Scientist: The target is molybdenum cofactor biosynthesis protein MoaE, from Chloroflexota: MVETRREDFCVDEIIKKMKSPKSGALSIYLGTVREFPEGVGLEFEESSRAAQILGEIRERAIDRFEVEDVAIIHRVGFLGISENIVLVAVSAAHRESAFSACKSIIDDIKDLHKSWGREVWKQKST

The starting binder is a nanobody, numbered sequentially along its chain: DVQLQASGGGSVQAGGSLRLSCVASQNNPDFYFVGWYRQVPGSQRERVALIYLGTTLYAGSVEGRFTISRDNAKNSIYLQMNNLKPEDSAVYYCRAKSDGDYWGQGTQVTVSS

Predicted structure:
Amino acid sequence: MVETRREDFCVDEIIKKMKSPKSGALSIYLGTVREFPEGVGLEFEESSRAAQILGEIRERAIDRFEVEDVAIIHRVGFLGISENIVLVAVSAAHRESAFSACKSIIDDIKDLHKSWGREVWKQKST
Amino acid sequence: DVQLQASGGGSVQAGGSLRLSCVASQNNPDFYFVGWYRQVPGSQRERVALIYLGTTLYAGSVEGRFTISRDNAKNSIYLQMNNLKPEDSAVYYCRAKSDGDYWGQGTQVTVSS
Repeated sequence: MVETRREDFCVDEIIKKMKSPKSGALSIYLGTVREFPEGVGLEFEESSRAAQILGEIRERAIDRFEVEDVAIIHRVGFLGISENIVLVAVSAAHRESAFSACKSIIDDIKDLHKSWGREVWKQKST
Repeated sequence: DVQLQASGGGSVQAGGSLRLSCVASQNNPDFYFVGWYRQVPGSQRERVALIYLGTTLYAGSVEGRFTISRDNAKNSIYLQMNNLKPEDSAVYYCRAKSDGDYWGQGTQVTVSS
């Protein structure tokens, strides 16, 4: 499953959907907006190309790793400090595959963020 | 292992064009990711354009003006830059990923008013 949306997601609901009798491990990464000096948040514009790249990241991870399922949910619009950005969930028979695939997916998403996301700064009063 | 050699920078007037090139030292590199980045002194390096597998994405500030492309037969990655603005002045770096993560040495682009 790959989804982009403006509204926040519920991690517990995604975890419940991904549980399977074949899976002994579920690896979760939750990206949140970290504070930065003079910043108020991040902005991710709606982009069909970014959404397509998220799908390709998922497919590449499935092709390279022994995993049962991969979920990527990424928010769009303005995200304030501490708000959720992205959930990556990987289910696999064993933890090594779940961790390795999850790390690979996160690394590719961070590379995507540099072109897709932008920092939003405090507006100064003159 | 793999080395990337960036070139094609220079000085142009606003509204002008430049074509950046990035040549890989190894034959037939299996890059799933290629990109161009830029950096001005005192700022973080920002991504300008990327190709992930078959999908291209541009930074909003350059969309419609810049075009990333690749030629696997020449082991080359290109950035065509049109309608250049003074704010496009930076050192431009190419990047490519396969089993490793490789960076070019950079090429300076200077756009004058």

Colleague: Every structure and outcome here is a computational prediction, and none comes from an assay.

Scientist: Suppose we mutate the binder's arginine 95 to histidine, in CDR3. What happens to binding?

Colleague: It likely improves, so this mutant becomes the current lead. Arg95 forms a salt bridge with target Asp111, which histidine only grazes. The binder's Phe33 gains packing against target Asp108, while its Asp101 comes near the like-charged Asp111. Those contacts don't readily explain the gain.

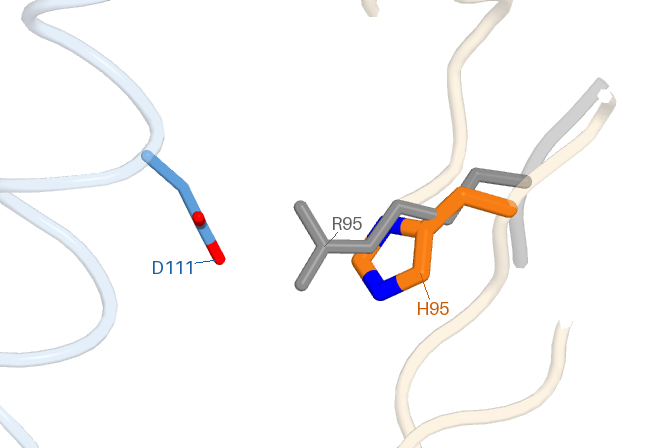
Arginine 95 to histidine beside target Asp111, with the old side chain gray, the new one orange and target residues blue. Dashes in these pictures mark polar contacts in a single prediction; only those that persist from model to model count as bonds in the text.

Scientist: Does leucine 53 to phenylalanine, in CDR2, retain less affinity than the current lead?

Colleague: Yes, far less is predicted. Leu53 rests against target Glu56, but with phenylalanine no reliable bound pose emerges. A rigid ring may be hard to fit against this helix.

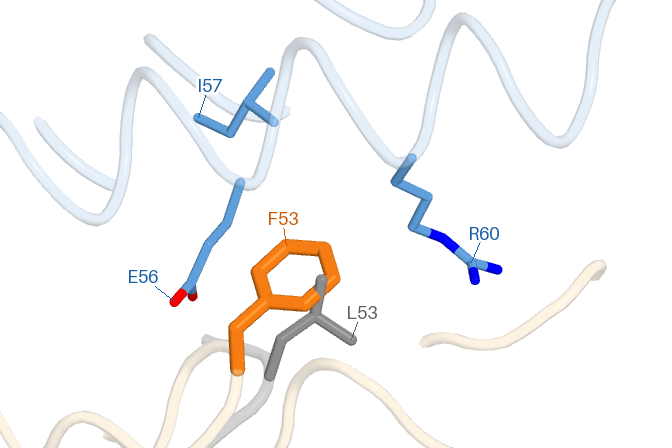
Leucine 53 to phenylalanine, with target Glu56, Ile57 and Arg60.

Scientist: With tyrosine 32 to glycine, in CDR1, would it be a poorer binder?

Colleague: No, a better one by prediction, and we carry it forward. Tyr32 packs against target Arg60 and Asp108 and hydrogen bonds to the latter; glycine just brushes Arg60. Some other contacts go too, including the salt bridge from binder Lys97 to Asp108. However, binder Asp30 gains a backbone hydrogen bond to Arg60 and salt bridges with target Arg60 and Arg64. Removing the ring perhaps lets the loop settle against these positive charges.

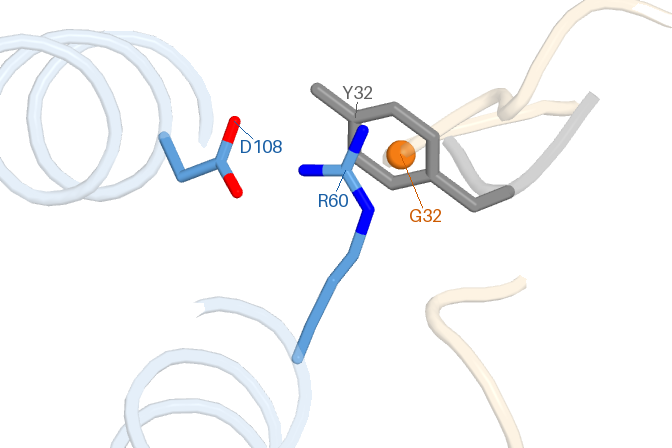
Tyrosine 32 to glycine, with target Arg60 and Asp108.

Scientist: Is the leucine 53 to tryptophan mutant a better binder than the current lead?

Colleague: No, it's predicted to be far poorer. Leucine's packing on target Glu56 gives way to a complex that can't be placed with confidence. Together with phenylalanine, that suggests there is little room for aromatic bulk here.

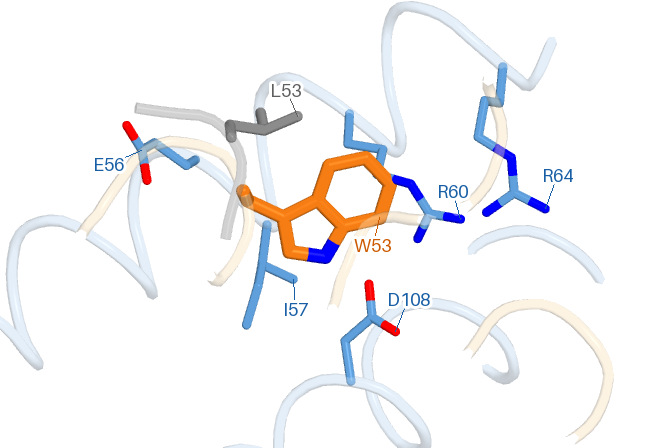
Leucine 53 to tryptophan, laid onto the earlier design's pose, with target Glu56, Ile57, Arg60, Arg64 and Asp108.

Scientist: Does leucine 50 to asparagine, in CDR2, undermine what the current lead does well?

Colleague: Yes, severely, in the predictions. Leu50 hardly reaches target Ser115, and asparagine actually adds a hydrogen bond to it, so the contacts don't account for the drop. Possibly the hydrophobic leucine supports the nanobody's own structure.

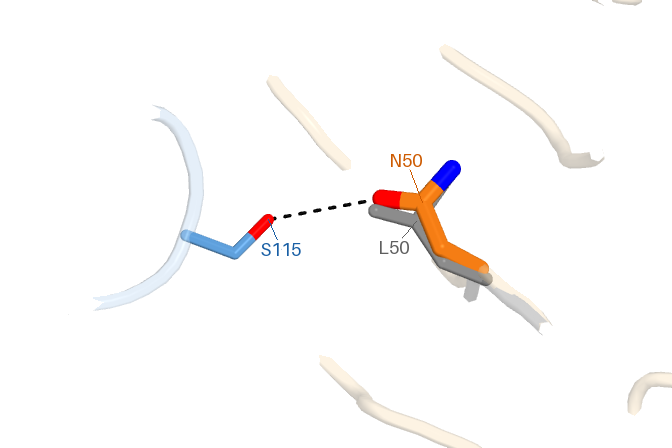
Leucine 50 to asparagine, with target Ser115.

Scientist: What would phenylalanine 33 to methionine, in CDR1, do to binding?

Colleague: It would probably weaken it greatly. Phe33 lies against target Ile53, Asp111 and Leu112, and the methionine mutant has no dependable pose. A flexible chain, though hydrophobic, may not replace the flat face of the ring.

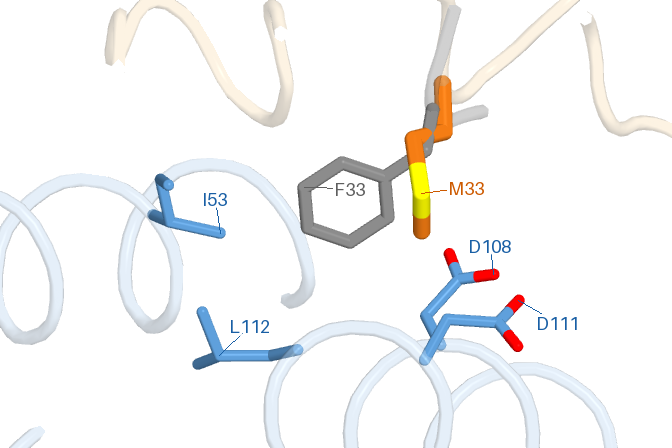
Phenylalanine 33 to methionine, laid onto the earlier design's pose, with target Ile53, Asp108, Asp111 and Leu112.

Scientist: Does leucine 57 to isoleucine, in CDR2, cost any affinity?

Colleague: No, predicted affinity is about the same, and the current lead stays. Leucine packs against target Arg49 and Ile53, isoleucine against Ile53 and Ser115. An equally large hydrophobic side chain seems to trade one neighbor for another.

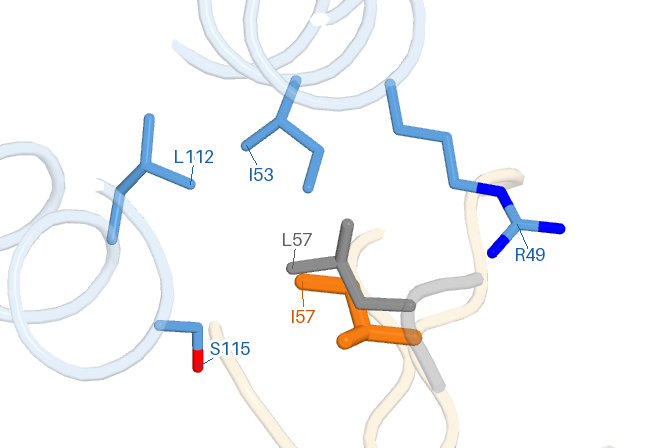
Leucine 57 to isoleucine, with target Arg49, Ile53, Leu112 and Ser115.

Scientist: Suppose threonine 55 to leucine were present, also in CDR2. Would the binder be poorer?

Colleague: Yes, we'd expect a much poorer one. Thr55 packs against target Arg49 and Ile53 and hydrogen bonds to target Glu56. Leucine leaves the pose uncertain. It is larger and has no hydroxyl to offer the carboxylate, and either could matter.

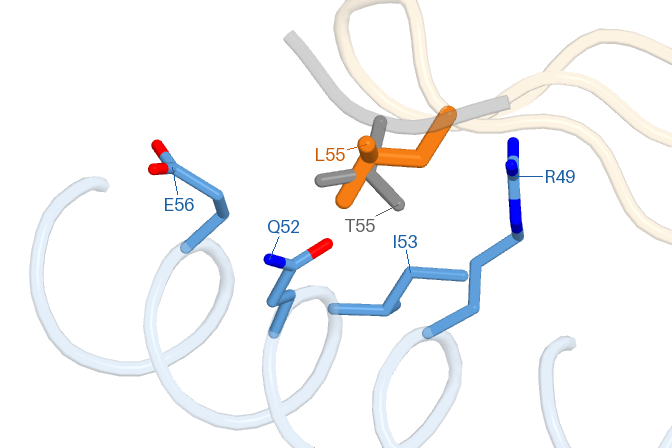
Threonine 55 to leucine, with target Arg49, Gln52, Ile53 and Glu56.

Scientist: Does tyrosine 52 to serine, in the same loop, make a better binder?

Colleague: No, a far poorer one is predicted, with no convincing pose. Tyr52 spans target Ile53, Glu56, Ile57, Arg60 and Asp108, and hydrogen bonds to Asp108. Serine keeps a hydroxyl, but presumably can neither reach that far nor fill the space the ring leaves.

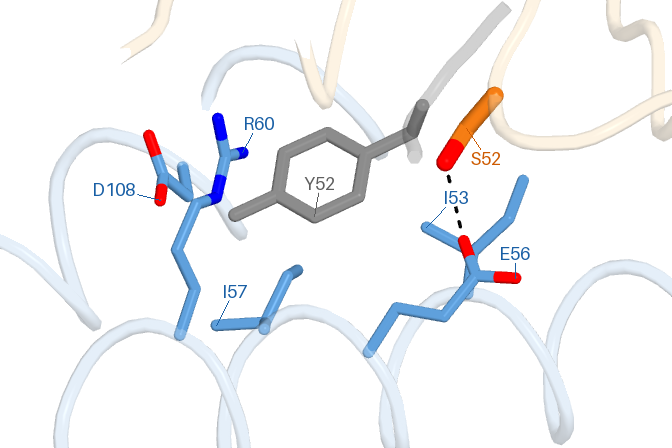
Tyrosine 52 to serine, with target Ile53, Glu56, Ile57, Arg60 and Asp108.

Scientist: Does leucine 57 to valine undercut the current lead?

Colleague: Yes, predicted binding falls sharply. Valine only skims target Arg49 and Ile53, where leucine packs. Binder Arg47, in the framework, also loses its hydrogen bond to target Ser115, although binder Tyr52 gains one to target Arg60. Since isoleucine is tolerated, the trouble is probably valine's smaller size rather than its branching.

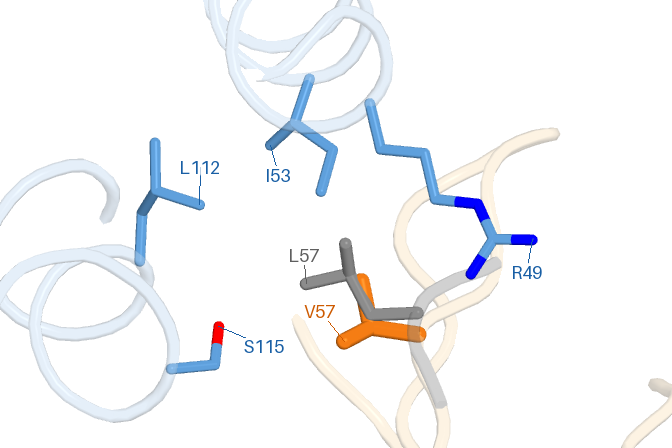
Leucine 57 to valine, with target Arg49, Ile53, Leu112 and Ser115.

Scientist: And if we introduce leucine 57 to methionine?

Colleague: Binding likely improves, and this becomes the current lead. Methionine keeps the packing on target Arg49 and Ile53 and adds Ser115, plausibly because it is longer and more flexible. Binder Arg47 gains a salt bridge to target Asp111 and a hydrogen bond to its backbone, while losing its packing on Ser115. Binder Phe33 trades target Ile53 for Asp108, and binder Glu63 loses a salt bridge with Arg49.

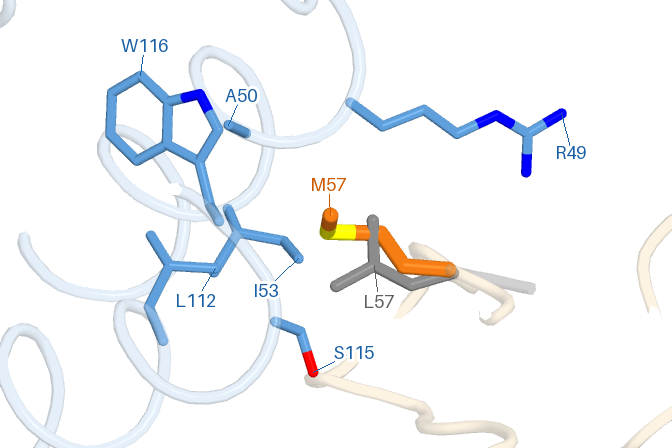
Leucine 57 to methionine, with target Arg49, Ala50, Ile53, Leu112, Ser115 and Trp116.

Scientist: Does the leucine 53 to alanine mutant hold less affinity than the current lead?

Colleague: No, its computed affinity is similar, so leucine stays. Leu53 now touches target Glu56 and Arg60, and alanine keeps only Glu56. Binder Gly54 loses a backbone hydrogen bond to Glu56, while Phe33 regains target Ile53. Most of the leucine side chain appears dispensable.

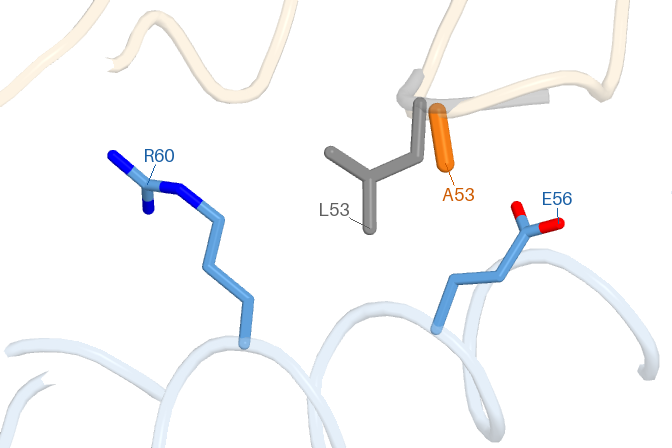
Leucine 53 to alanine, with target Glu56 and Arg60.

Scientist: Would glycine 32 to valine leave us with a poorer binder?

Colleague: Yes, far poorer by prediction. Valine packs against target Arg60, which glycine only brushes, and binder Lys97 gains a salt bridge with target Asp111. But Arg60 loses its hydrogen bond to the binder's Asp30 backbone and its packing with Tyr52, and binder Arg47 loses its salt bridge to Asp111. The new contact seems to displace more useful ones.

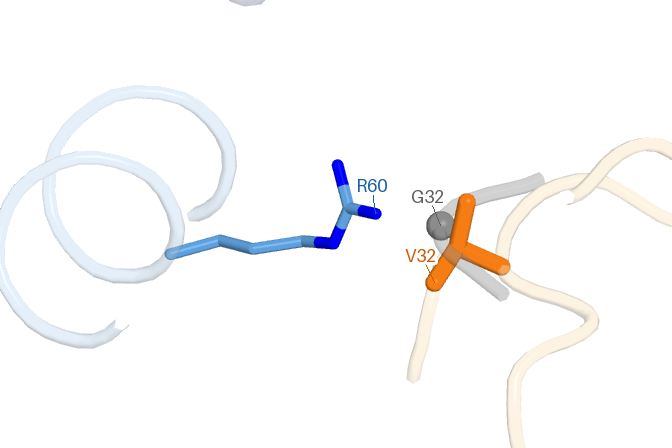
Glycine 32 to valine, with target Arg60.

Scientist: Is phenylalanine 33 to tyrosine an improvement on the current lead?

Colleague: No, it's expected to bind far more weakly, and no trustworthy pose appears. Phe33 sits against target Asp108, Asp111 and Leu112. Tyrosine adds only a hydroxyl, which may be crowded or buried without a partner. With the methionine result, this suggests a close fit for phenylalanine.

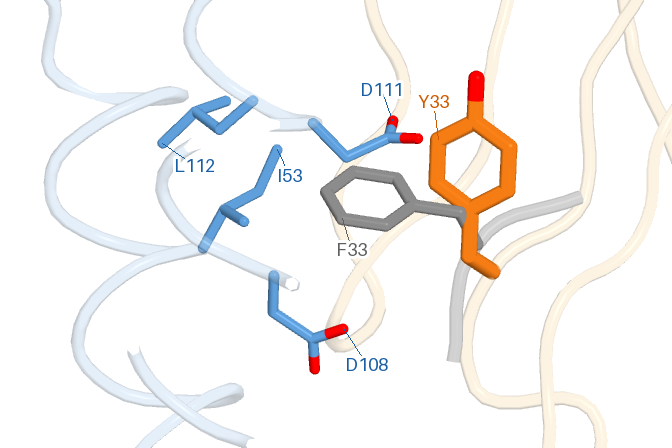
Phenylalanine 33 to tyrosine, laid onto the earlier design's pose, with target Ile53, Asp108, Asp111 and Leu112.

Scientist: Does phenylalanine 31 to leucine, in CDR1, undermine the interface?

Colleague: No, it keeps pace in the predictions, and the current lead is unchanged. Both side chains make only glancing contact with target Arg60, so the ring probably contributes little there.

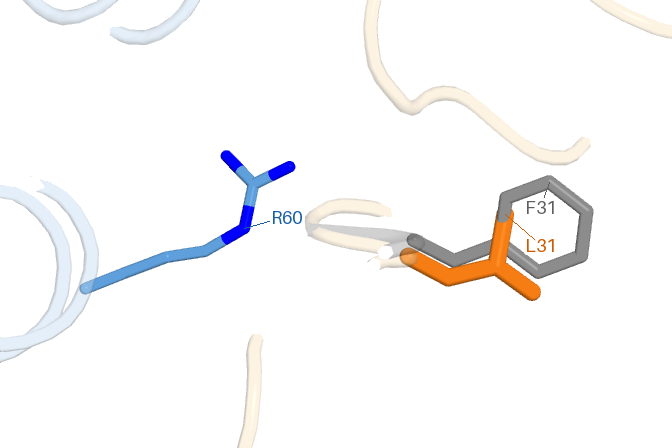
Phenylalanine 31 to leucine, with target Arg60.

Scientist: What would happen with serine 98 to glutamine, in CDR3?

Colleague: Probably little change in binding, so we keep serine. It sits at the edge of target Arg60, and glutamine, despite its longer polar side chain, engages it no further.

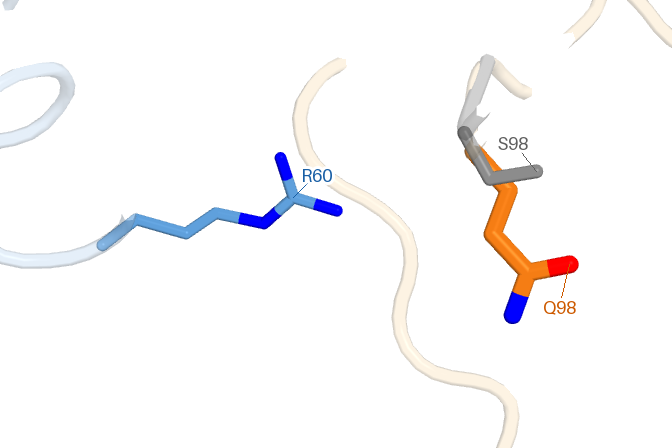
Serine 98 to glutamine, with target Arg60.

Scientist: Does glycine 32 to proline retain less affinity?

Colleague: Yes, much less is predicted. Like valine, proline packs on target Arg60, while the binder's Asp30 backbone and Tyr52 lose their contacts with it. Binder Gly54 also loses its hydrogen bond to target Glu56. Glycine beats tyrosine, valine and proline, suggesting the loop needs either the space or the backbone freedom it provides.

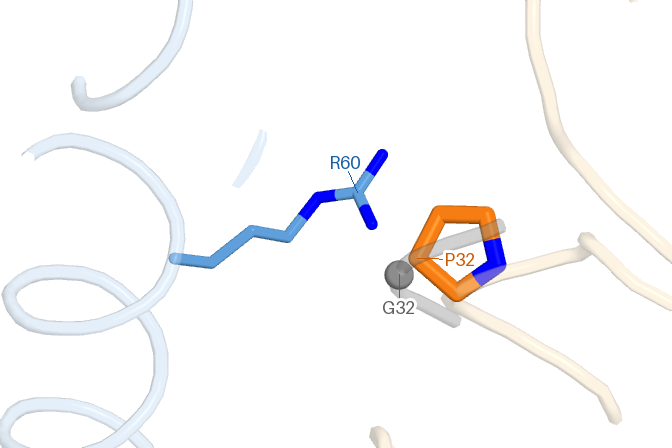
Glycine 32 to proline, with target Arg60.

Scientist: With threonine 55 to isoleucine, does the binder become poorer?

Colleague: Yes, it's modelled as poorer. Isoleucine keeps target Arg49 and Ile53 and adds Gln52, and binder Phe33 picks up Ile53. However, target Glu56 loses its hydrogen bonds from both this side chain and the binder's Gly54 backbone, and binder Tyr52 loses its packing on target Arg60. Leucine also lacks the hydroxyl, so that group probably matters more than extra packing.

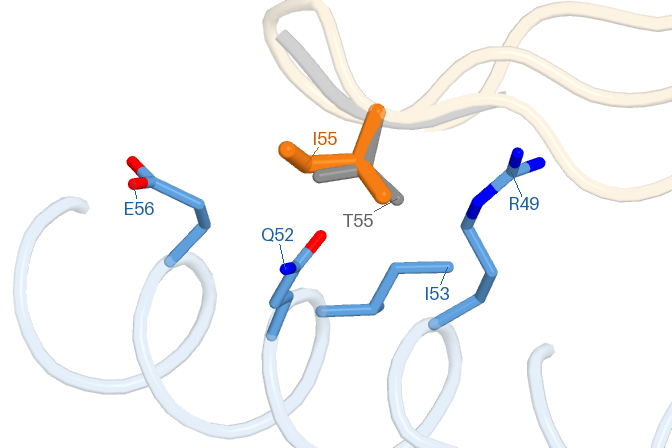
Threonine 55 to isoleucine, with target Arg49, Gln52, Ile53 and Glu56.

Scientist: Is the leucine 53 to methionine mutant better than the current lead?

Colleague: No, they're predicted to be on par, and leucine remains. Methionine keeps target Glu56 but drops Arg60, while binder Phe33 gains target Ile53. This position seems to accept small or flexible side chains, but not aromatic rings.

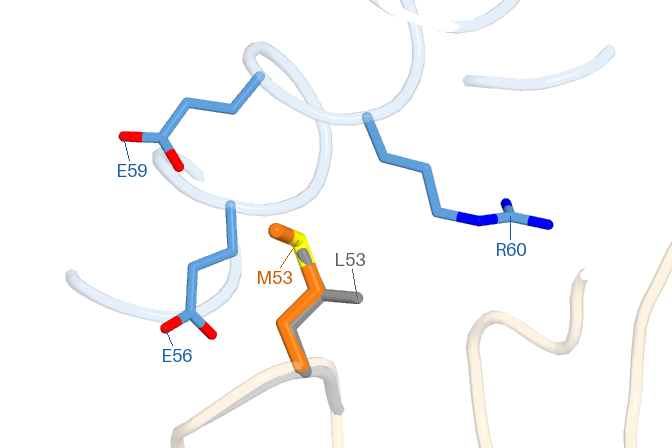
Leucine 53 to methionine, with target Glu56, Glu59 and Arg60.

Scientist: Which design comes out best overall?

Colleague: The one combining arginine 95 to histidine, tyrosine 32 to glycine and leucine 57 to methionine. It is predicted to bind far better than the starting nanobody, with a confidently modelled interface: DVQLQASGGGSVQAGGSLRLSCVASQNNPDFGFVGWYRQVPGSQRERVALIYLGTTMYAGSVEGRFTISRDNAKNSIYLQMNNLKPEDSAVYYCHAKSDGDYWGQGTQVTVSS

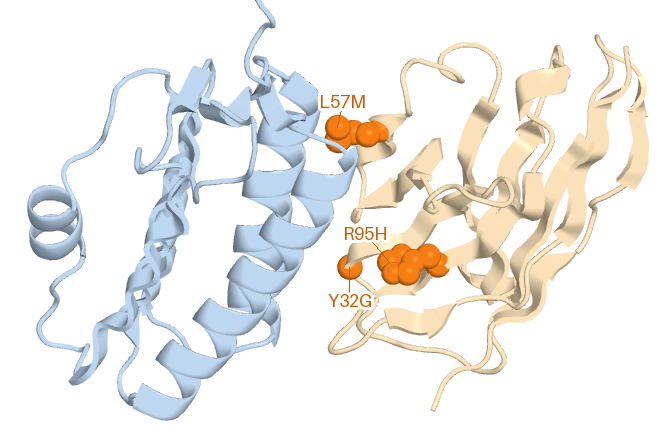
The whole final complex, with the target pale blue, the binder pale orange and side chains that differ from the start as orange spheres.

Scientist: So what does this target want from a binder?

Colleague: The predictions favor a closely fitted aromatic pair on its helices: binder Tyr52 across target Ile53, Ile57 and Arg60, hydrogen bonding to Asp108, and binder Phe33 against target Asp108, Asp111 and Leu112. They favor a long hydrophobic side chain at binder position 57, with methionine best, and threonine at 55 to hydrogen bond with target Glu56. Glycine is preferred at 32, apparently letting the binder's backbone meet target Arg60, along with histidine over arginine at 95.

Around that core, the binder's Arg47, Lys97 and Asp99 pair with target Asp111, Asp108 and Arg64 respectively, though no mutant tests them directly. Binder positions 31 and 98 look tolerant, on one substitution each.

The predictions argue against replacing either core aromatic, and against aromatic rings at binder position 53, larger hydrophobic residues at 55, valine at 57, asparagine at 50 and added bulk at 32. An extra contact is not favored when it disrupts the hydrogen bonds and packing around it.